Nanobody variants against a DUF5753 domain-containing protein

The target is a DUF5753 domain-containing protein from Streptomycetaceae: MPYISLEESASGVTDYSCTFLMGLLQTPEYAAAVMRASFPRETEDQIKERVELRMRRQAVLERDDPPLLWVIVHEAVLRTAVGGAAVMVGQIDHLMVLMQSPHVTLQVLPYKAGAAPSHLPFTLLALDGKPHAVYAETPTHGGQVDKTPSVVASAVNMFDRLRMAACSEEESLVLIRKIMEDHAK

The starting nanobody, numbered sequentially along its chain like the target: QVQLVESGGGSVQPGESLRLSCQASGRLSDFASMAWYRQAPGKQRELVARIYPSGFAMYGDSAWGRFTISRDNTRNTVYLQMTSLNVEDTAVYYCNGEKAEIDSYEEDNDYWGRGTQVTVSS

Co-folded model of the target and the binder:
Amino acid sequence: MPYISLEESASGVTDYSCTFLMGLLQTPEYAAAVMRASFPRETEDQIKERVELRMRRQAVLERDDPPLLWVIVHEAVLRTAVGGAAVMVGQIDHLMVLMQSPHVTLQVLPYKAGAAPSHLPFTLLALDGKPHAVYAETPTHGGQVDKTPSVVASAVNMFDRLRMAACSEEESLVLIRKIMEDHAK
Amino acid sequence: QVQLVESGGGSVQPGESLRLSCQASGRLSDFASMAWYRQAPGKQRELVARIYPSGFAMYGDSAWGRFTISRDNTRNTVYLQMTSLNVEDTAVYYCNGEKAEIDSYEEDNDYWGRGTQVTVSS
């Protein structure tokens, strides 16, 4: 089952971001900057098409019964100047808009937390309220979906440890605002 | 074509307050940010305050601590509440809206109102 179909069916999406923001949270400008870096020989029209596909995936967040989205973002992701300062200001503002939704929980894993329990990003997908699959990208072969119960259980435990190390939602918002100010200066 | 119309300007005495309004003909959510700028005679236009869709706001040095920018998406209006006005605040105040770069395939992504005069005199 391809990842997109699972994401569309999910009752819950749990994500740890340590390099780039997950696609469901990205603005078009941020997505374009990431894709230009990944596909430097593509034309602007090809990049635009990739961005449009990514933005269409985000419709899952706007349906009547959106999935519960729980994201932990490493502080480094927010401080990396993807697309430059203006793009990052817009992207971080978008996160704060999303955080106003009762269906979205976003926390920051701060630098002061030290070594994160995971140095690789991953996404957990829940169906009918139960953990179902783990998605992780590889450096060379795109993403892998793994439904093996022991792998899923391991990822759940890892996300629990990430939650314990992360800032609270309120503390995260304070830090996010400061980071936005730092980019805007 | 989106239009921005400022109102609420006028003459006041030092120490008084004034509230400026900027009505957009379209949705405020179509803009990446909204801002107030001002230009005094013989001076360059300067940023007074900027507000983003989240409600996050940033202020220019001259406005910090005295002015508050806010937005009302249901009325498509941005406000500038000015307090403790002094003669140096006399200027034409302009509403500005900026659209995101990816939407800038349109010819303009930077929109300005015609301005409203604020005069502070004793």
């Amino acid at each position: 089952m391809p990842y997109i179909s699972l994401e569309e069916s999910a009752s819950g999406v749990t994500d740890y971001s340590c390099t780039f923001l997950m696609g469901l949270l990205q603005t078009p400008e941020y997505a374009a900057a990431v894709m230009r870096a990944s596909f430097p020989r593509e034309t602007e029209d090809q990049i635009k098409e990739r961005v449009e596909l990514r933005m269409r995936r985000q419709a899952v967040l706007e349906r009547d019964d959106p999935p519960l989205l729980w994201v932990i973002v490493h502080e480094a992701v927010l401080r990396t100047a993807v697309g430059g300062a203006a793009v990052m200001v817009g992207q971080i503002d978008h996160l704060m808009v999303l955080m106003q939704s009762p269906h979205v929980t976003l926390q920051v894993l701060p630098y002061k937390a030290g070594a994160a329990p995971s140095h690789l990003p991953f996404t957990l997908l829940a169906l009918d309220g139960k953990p179902h699959a783990v998605y992780a990208e590889t450096p060379t072969h795109g993403g892998q979906v793994d439904k093996t119960p022991s792998v899923v259980a391991s990822a759940v435990n890892m996300f629990d440890r990430l939650r314990m190390a992360a800032c609270s939602e309120e503390e995260s918002l304070v830090l996010i605002r400061k980071i936005m100010e730092d980019h805007a200066k | 074509q989106v239009q921005l119309v400022e109102s609420g300007g006028g003459s006041v005495q030092p120490g008084e307050s004034l509230r400026l309004s900027c009505q957009a003909s379209g949705r405020l959510s179509d803009f990446a940010s909204m801002a107030w700028y001002r230009q005094a005679p013989g001076k360059q236009r300067e940023l007074v305050a900027r507000i983003y869709p989240s409600g996050f706001a940033m202020y220019g040095d001259s406005a910090w601590g005295r002015f508050t920018i806010s937005r009302d998406n249901t009325r498509n209006t941005v406000y500038l509440q000015m307090t403790s006005l002094n003669v140096e605040d006399t200027a034409v105040y302009y509403c500005n809206g900026e659209k995101a770069e990816i939407d800038s395939y349109e010819e303009d992504n930077d929109y300005w109102g015609r301005g409203t005069q604020v005069t502070v005199s004793s």

All structures and changes in binding described here are computed predictions, not measurements.

The first variant carries E101N in CDR3, and predicted binding is essentially unchanged. Both the old glutamate and the new asparagine only graze the target's E29. Removing a negative charge near another acid might seem useful, but in this pose the contact is probably too tenuous to matter. The starting design remains the current lead.

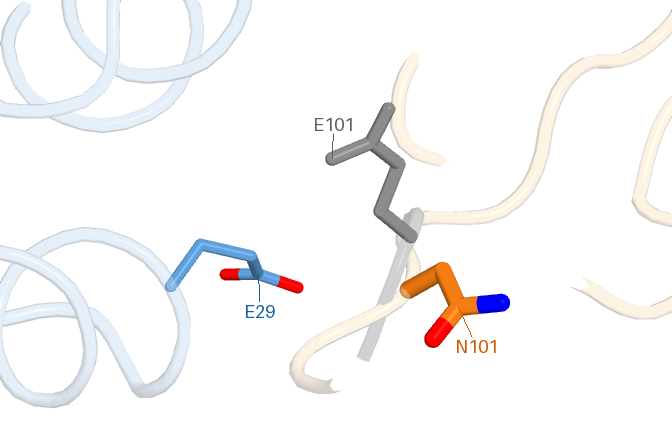
E101N beside target E29, with the old side chain in gray, the new one in orange and the target in blue. Throughout, dashed lines are the polar contacts of just the one model drawn; only those that persist from model to model count as bonds in the text.

P53G, in CDR2, is expected to hurt. The proline makes only glancing contact with D93 and V97 on a target helix, yet with glycine there the nanobody has no reliable pose. So little contact is at stake that a likelier cause is the flexibility glycine adds to the loop. The proline stays.

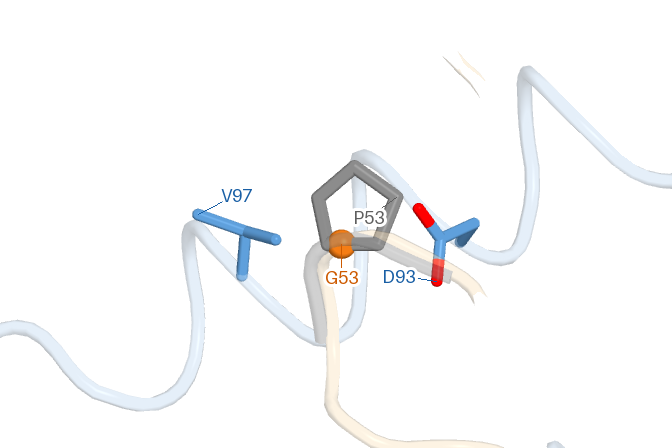
P53G with target D93 and V97.

With P53R at the same position, predicted binding is stronger. Where the proline merely brushed target D93 and V97, R53 makes a backbone hydrogen bond with D93. Arginine may let the loop settle closer to the helix without loosening it as glycine would, and its positive charge plausibly suits the nearby aspartate. This variant becomes the current lead.

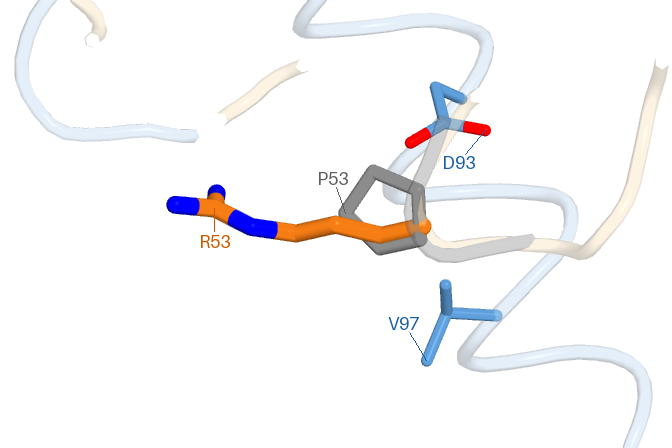
P53R with target D93 and V97.

Next door in CDR2, S54R makes predicted binding much weaker. The serine hydrogen-bonds to target D93, has backbone hydrogen bonds with D93 and Q100, and rests against M96. With arginine, no dependable pose emerges. The serine appears to sit too close to the helix for a long side chain to fit, even one whose charge complements D93. The mutation is dropped.

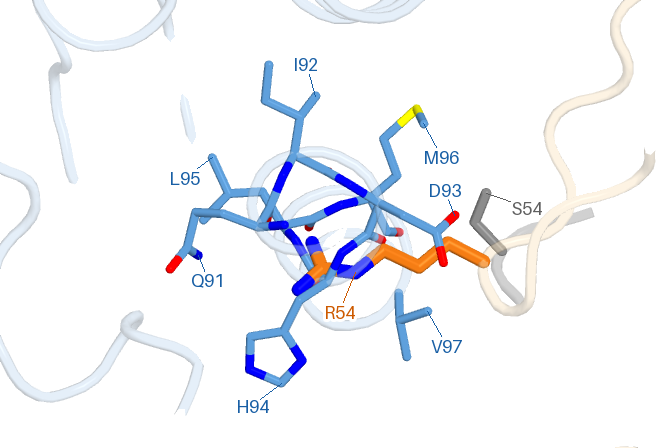
S54R, laid onto the earlier design's pose, with target Q91 through V97.

S104A in CDR3 is expected to neither help nor hurt. Neither serine nor alanine keeps any lasting contact with the target, so the hydroxyl seems to have no role at the interface. The current lead keeps S104.

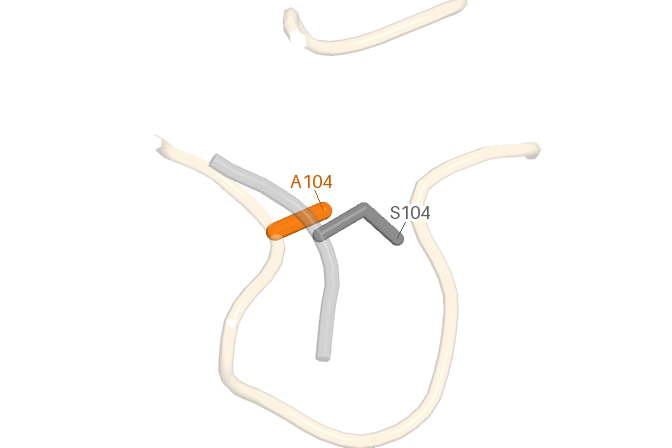
S104A, with no target residue close enough to be drawn.

Pairing M58V in CDR2 with S104A gives weaker predicted binding. In the current lead, M58 lies against target E181 and A184, on a helix near the C-terminus. Valine loses both contacts, and position 104 still touches nothing consistently. Since S104A alone made no difference, M58V is the likely cause: the short, branched valine probably cannot span the gap that methionine does. Neither mutation is kept.

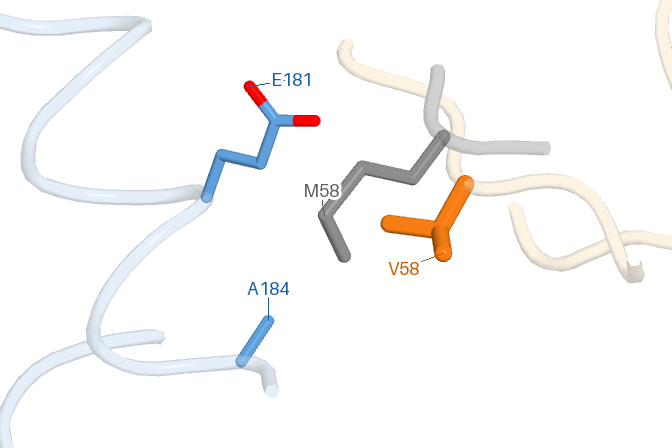
M58V with target E181 and A184.

R53E and M58K together, both in CDR2, are expected to hurt badly. The current lead has the backbone hydrogen bond from position 53 to target D93 and the methionine against E181 and A184, whereas this variant cannot be placed with confidence. Glutamate may be repelled by D93, and lysine may be a poor substitute for a nonpolar side chain against A184. Their shares of the loss cannot be separated, and both are discarded.

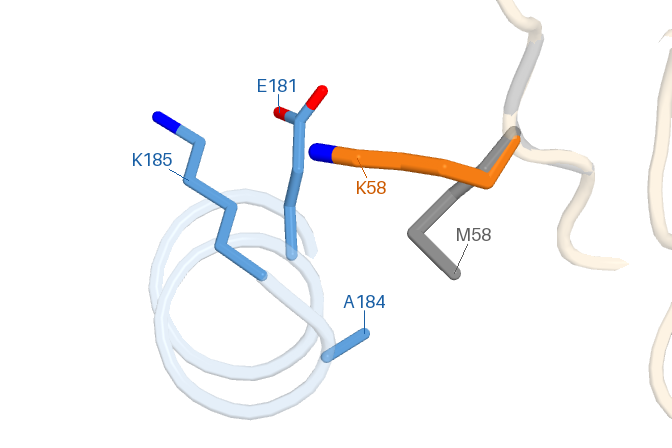
M58K, laid onto the earlier design's pose, with target E181, A184 and K185.

Predicted binding is far weaker with Y52L in CDR2. The tyrosine lies across target V89, D93 and M180, bridging two helical stretches, and leucine leaves the complex without a trustworthy pose. Hydrophobicity alone evidently falls short, which suggests that the broad, flat ring is what fits this surface. Y52 is retained.

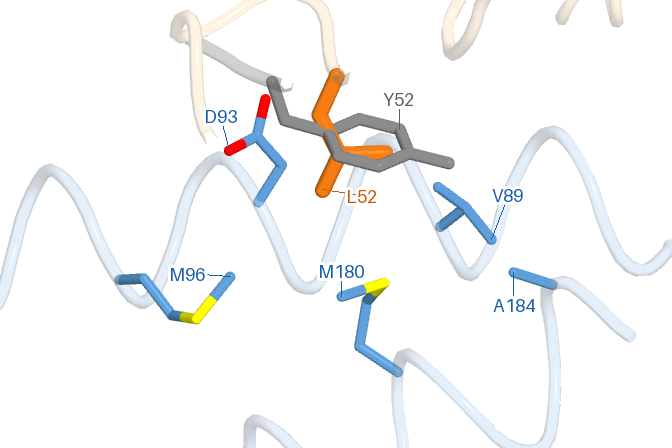
Y52L with target V89, D93, M96, M180 and A184.

S54F is expected to hurt a great deal. The serine's hydrogen bonds to target D93 and Q100 and its contact with M96 give way to an uncertain pose. A ring might look like a good partner for M96, but phenylalanine has no hydroxyl to offer D93 and, like arginine, is probably too large. The current lead stands.

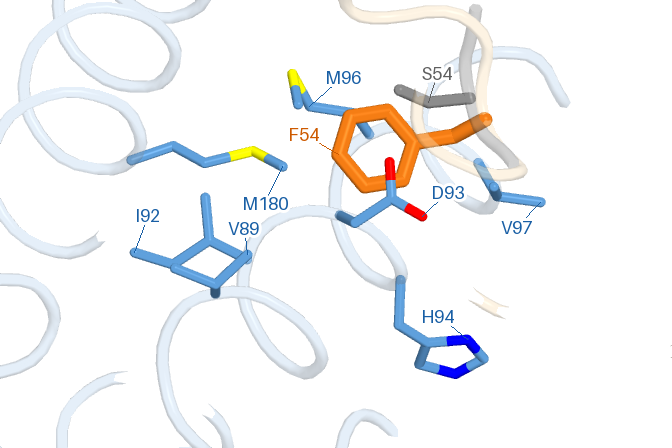
S54F, laid onto the earlier design's pose, with target V89, I92, D93, H94, M96, V97 and M180.

D103L in CDR3 leaves predicted binding about where it was. The aspartate sits near the like-charged E29 of the target. Leucine removes that pairing and lightly touches target R36, while the nanobody's Y105 gains a contact with target K48. These changes look favorable, and the contacts do not explain why they bring no gain. D103 stays.

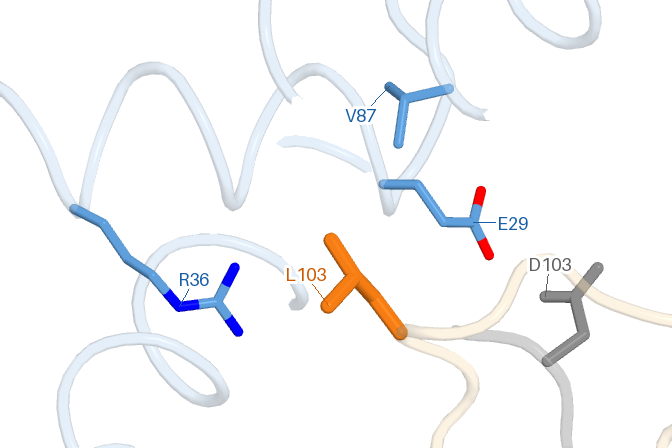
D103L, with the old binder laid onto the new pose, near target E29, R36 and V87.

The combination of S29F in CDR1 and A100Y in CDR3 is expected to help. The nanobody's S29 had no stable contact, but F29 packs against target V97. A100 only skimmed target E29, whereas Y100 lies on the loop residue T27 and on P28 at the start of a helix. The pose also shifts: the nanobody's F56 gains target A184 and leaves M96 and R177, and S54 loses its backbone hydrogen bond with target Q100. Both rings plausibly cover surface that the small residues could not reach, though the gain belongs to the pair. Both mutations enter the current lead.

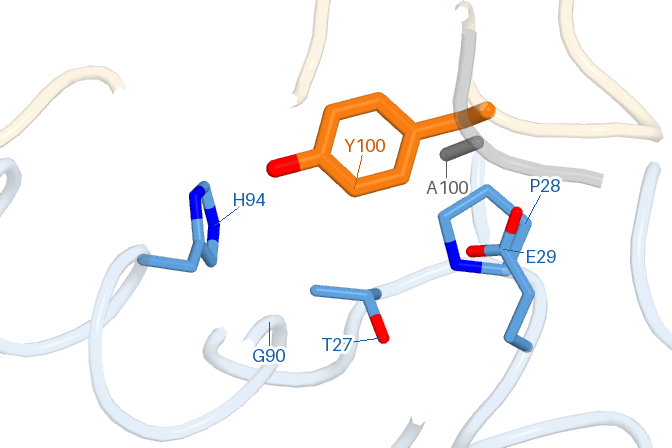
A100Y, with the old binder laid onto the new pose, near target T27, P28, E29, G90 and H94.

With Y52R, predicted binding drops sharply. The tyrosine still covers target V89, D93 and M180, and replacing it with arginine yields no credible pose. A possible charge pair with D93 apparently cannot make up for the ring on this partly nonpolar patch. As with leucine, the result points to a need for tyrosine's shape, and the mutation is set aside.

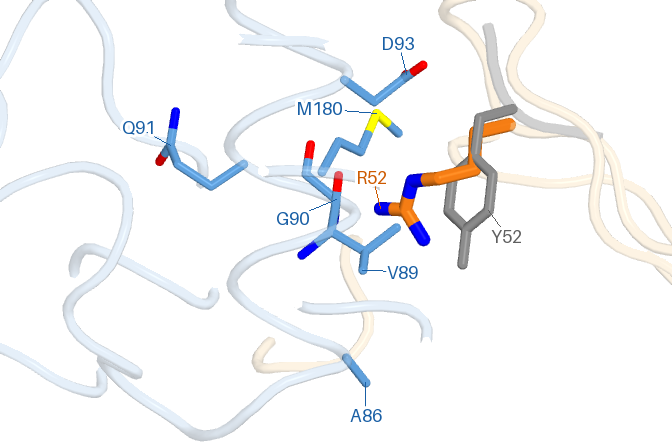
Y52R, laid onto the earlier design's pose, with target A86, V89, G90, Q91, D93 and M180.

Y100S weakens predicted binding. Serine gains a hydrogen bond to target E29 but gives up the tyrosine's packing on T27 and P28, and the nanobody's F56 moves from target A184 back to M96. One exposed hydrogen bond seems to be worth less here than a ring against proline. This supports a real contribution from Y100, which is kept, while leaving that of F29 unresolved.

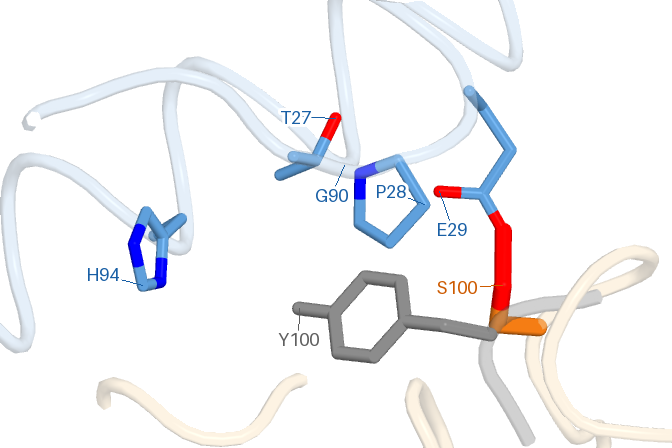
Y100S with target T27, P28, E29, G90 and H94.

S54N is expected to hurt severely. In the current lead, the serine makes side-chain and backbone hydrogen bonds with target D93 and touches M96. Asparagine is polar and only modestly larger, yet the pose becomes unreliable. Together with the arginine and phenylalanine results, this suggests that the site needs both the small size and the hydrogen-bond geometry of serine. S54 remains.

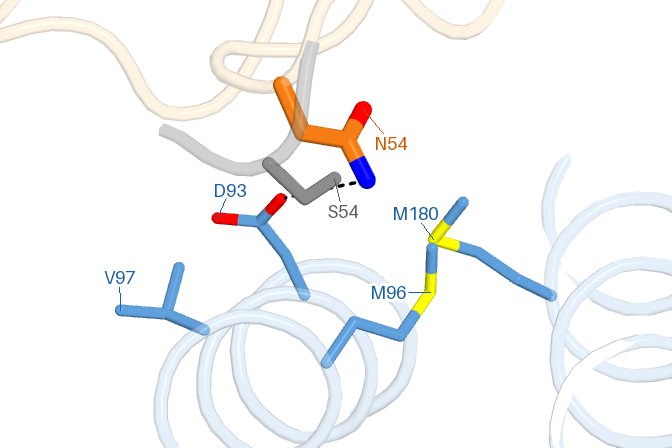
S54N with target D93, M96, V97 and M180.

For R53W combined with S54M, predicted binding is much weaker. By now R53 has a hydrogen bond to target H94 and packs against V97, in addition to its backbone bond with D93, while S54 holds D93 and M96. With the two bulky hydrophobic residues, no convincing pose is found. The other substitutions at position 54 suggest that S54M could be enough to explain the loss, so tryptophan at 53 cannot be judged separately. Neither is carried forward.

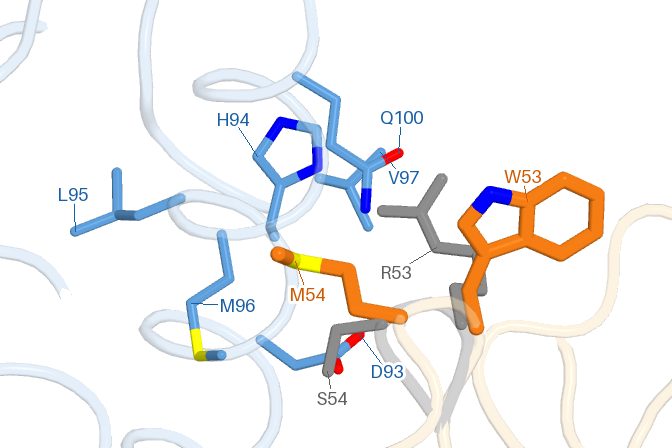
S54M and R53W, laid onto the earlier design's pose, with target D93 through V97 and Q100.

E101R in CDR3 is expected to help. The glutamate already has a backbone hydrogen bond with target E29, and arginine keeps it while also packing against that residue. The nanobody's neighboring I102 gains a backbone hydrogen bond with target R36 and a contact with K48. Removing an acid beside E29 may let the loop sit more closely. E101N showed no such benefit, but it was made when this position scarcely reached E29. The variant becomes the current lead.

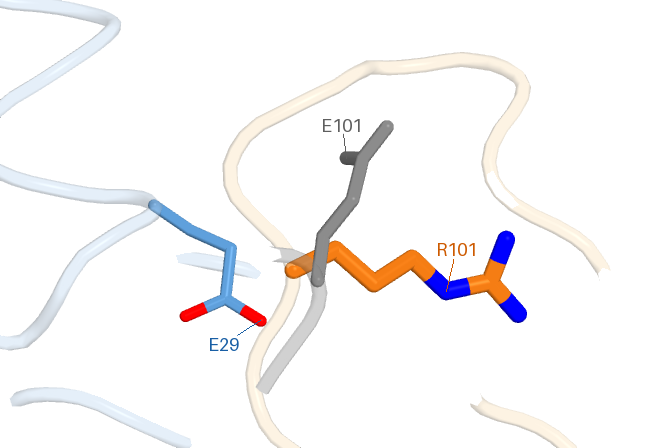
E101R with target E29.

R101G together with E106S, both in CDR3, makes no appreciable difference to predicted binding. Glycine loses the arginine's packing on target E29 but preserves the backbone hydrogen bond. Position 106 has no persistent contact as either glutamate or serine. The arginine side chain seems dispensable, unless E106S masks its loss. The current lead is unchanged.

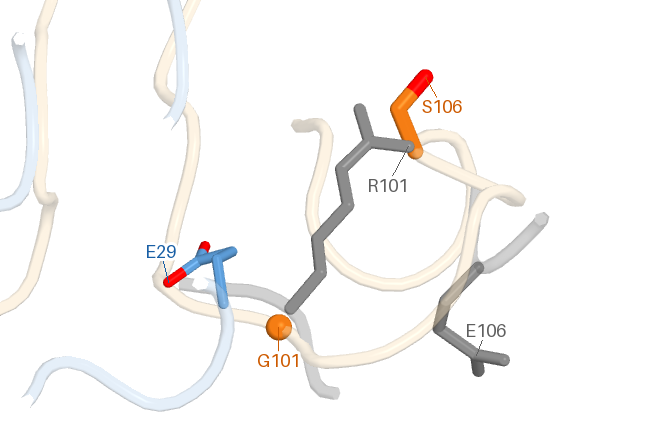
R101G and E106S, with target E29.

With R101G alone, predicted binding again holds about level. The backbone hydrogen bond with target E29 survives, although the side-chain packing goes and the nanobody's I102 loses its backbone bond with target R36. No compensation from E106S is therefore needed. The gain from E101R probably owes more to removing glutamate in this pose than to adding arginine. R101 stays in the current lead.

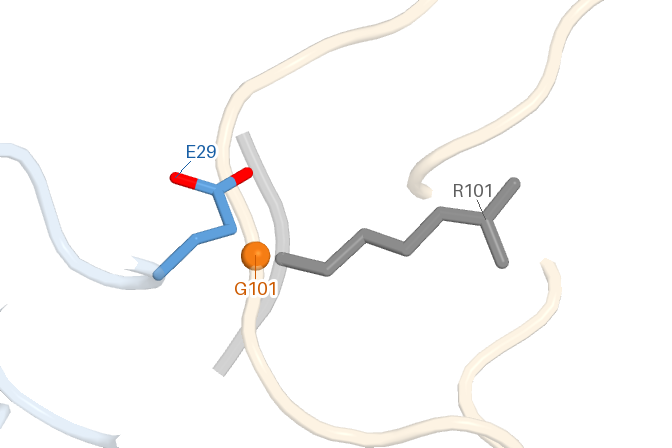
R101G with target E29.

The best design overall carries S29F, P53R, A100Y and E101R. Its predicted binding is much stronger than that of the starting nanobody, and its modelled interface is moderately confident.

Its sequence is: QVQLVESGGGSVQPGESLRLSCQASGRLFDFASMAWYRQAPGKQRELVARIYRSGFAMYGDSAWGRFTISRDNTRNTVYLQMTSLNVEDTAVYYCNGEKYRIDSYEEDNDYWGRGTQVTVSS

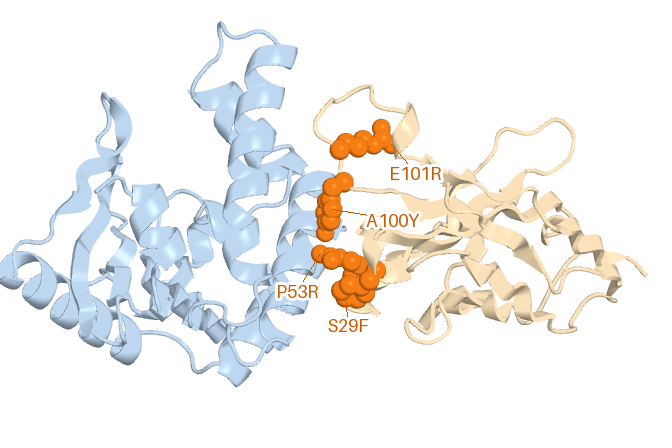
The whole final complex, with the target in pale blue, the nanobody in pale orange and the side chains that differ from the start as orange spheres.

The predictions favor a binder that anchors CDR2 on the target helix around D93. That means tyrosine at 52 over target V89 and D93, serine at 54 bonding to D93 beside M96, and arginine at 53 engaging D93, H94 and V97. On the target's C-terminal helix, the binder's F56 covers M180, E181 and A184, and a long nonpolar side chain at 58 reaches A184. The binder's F29 adds a ring against target V97, though its separate value is untested.

In CDR3, the predictions favor an aromatic residue at 100 over target T27, P28 and E29. Position 101 supplies a backbone hydrogen bond with E29 and does about as well with glycine as with arginine. The binder's I102 meets target R36, K48 and V51, and D103 forms a salt bridge with K48 despite lying near E44. Positions 104 and 106 appear to matter little. The changes the predictions disfavor are anything larger than serine at 54, loss of the ring at 52 or 100, glycine at 53, a short side chain at 58, R53E combined with M58K, and an acid at 101 once it lies close to target E29.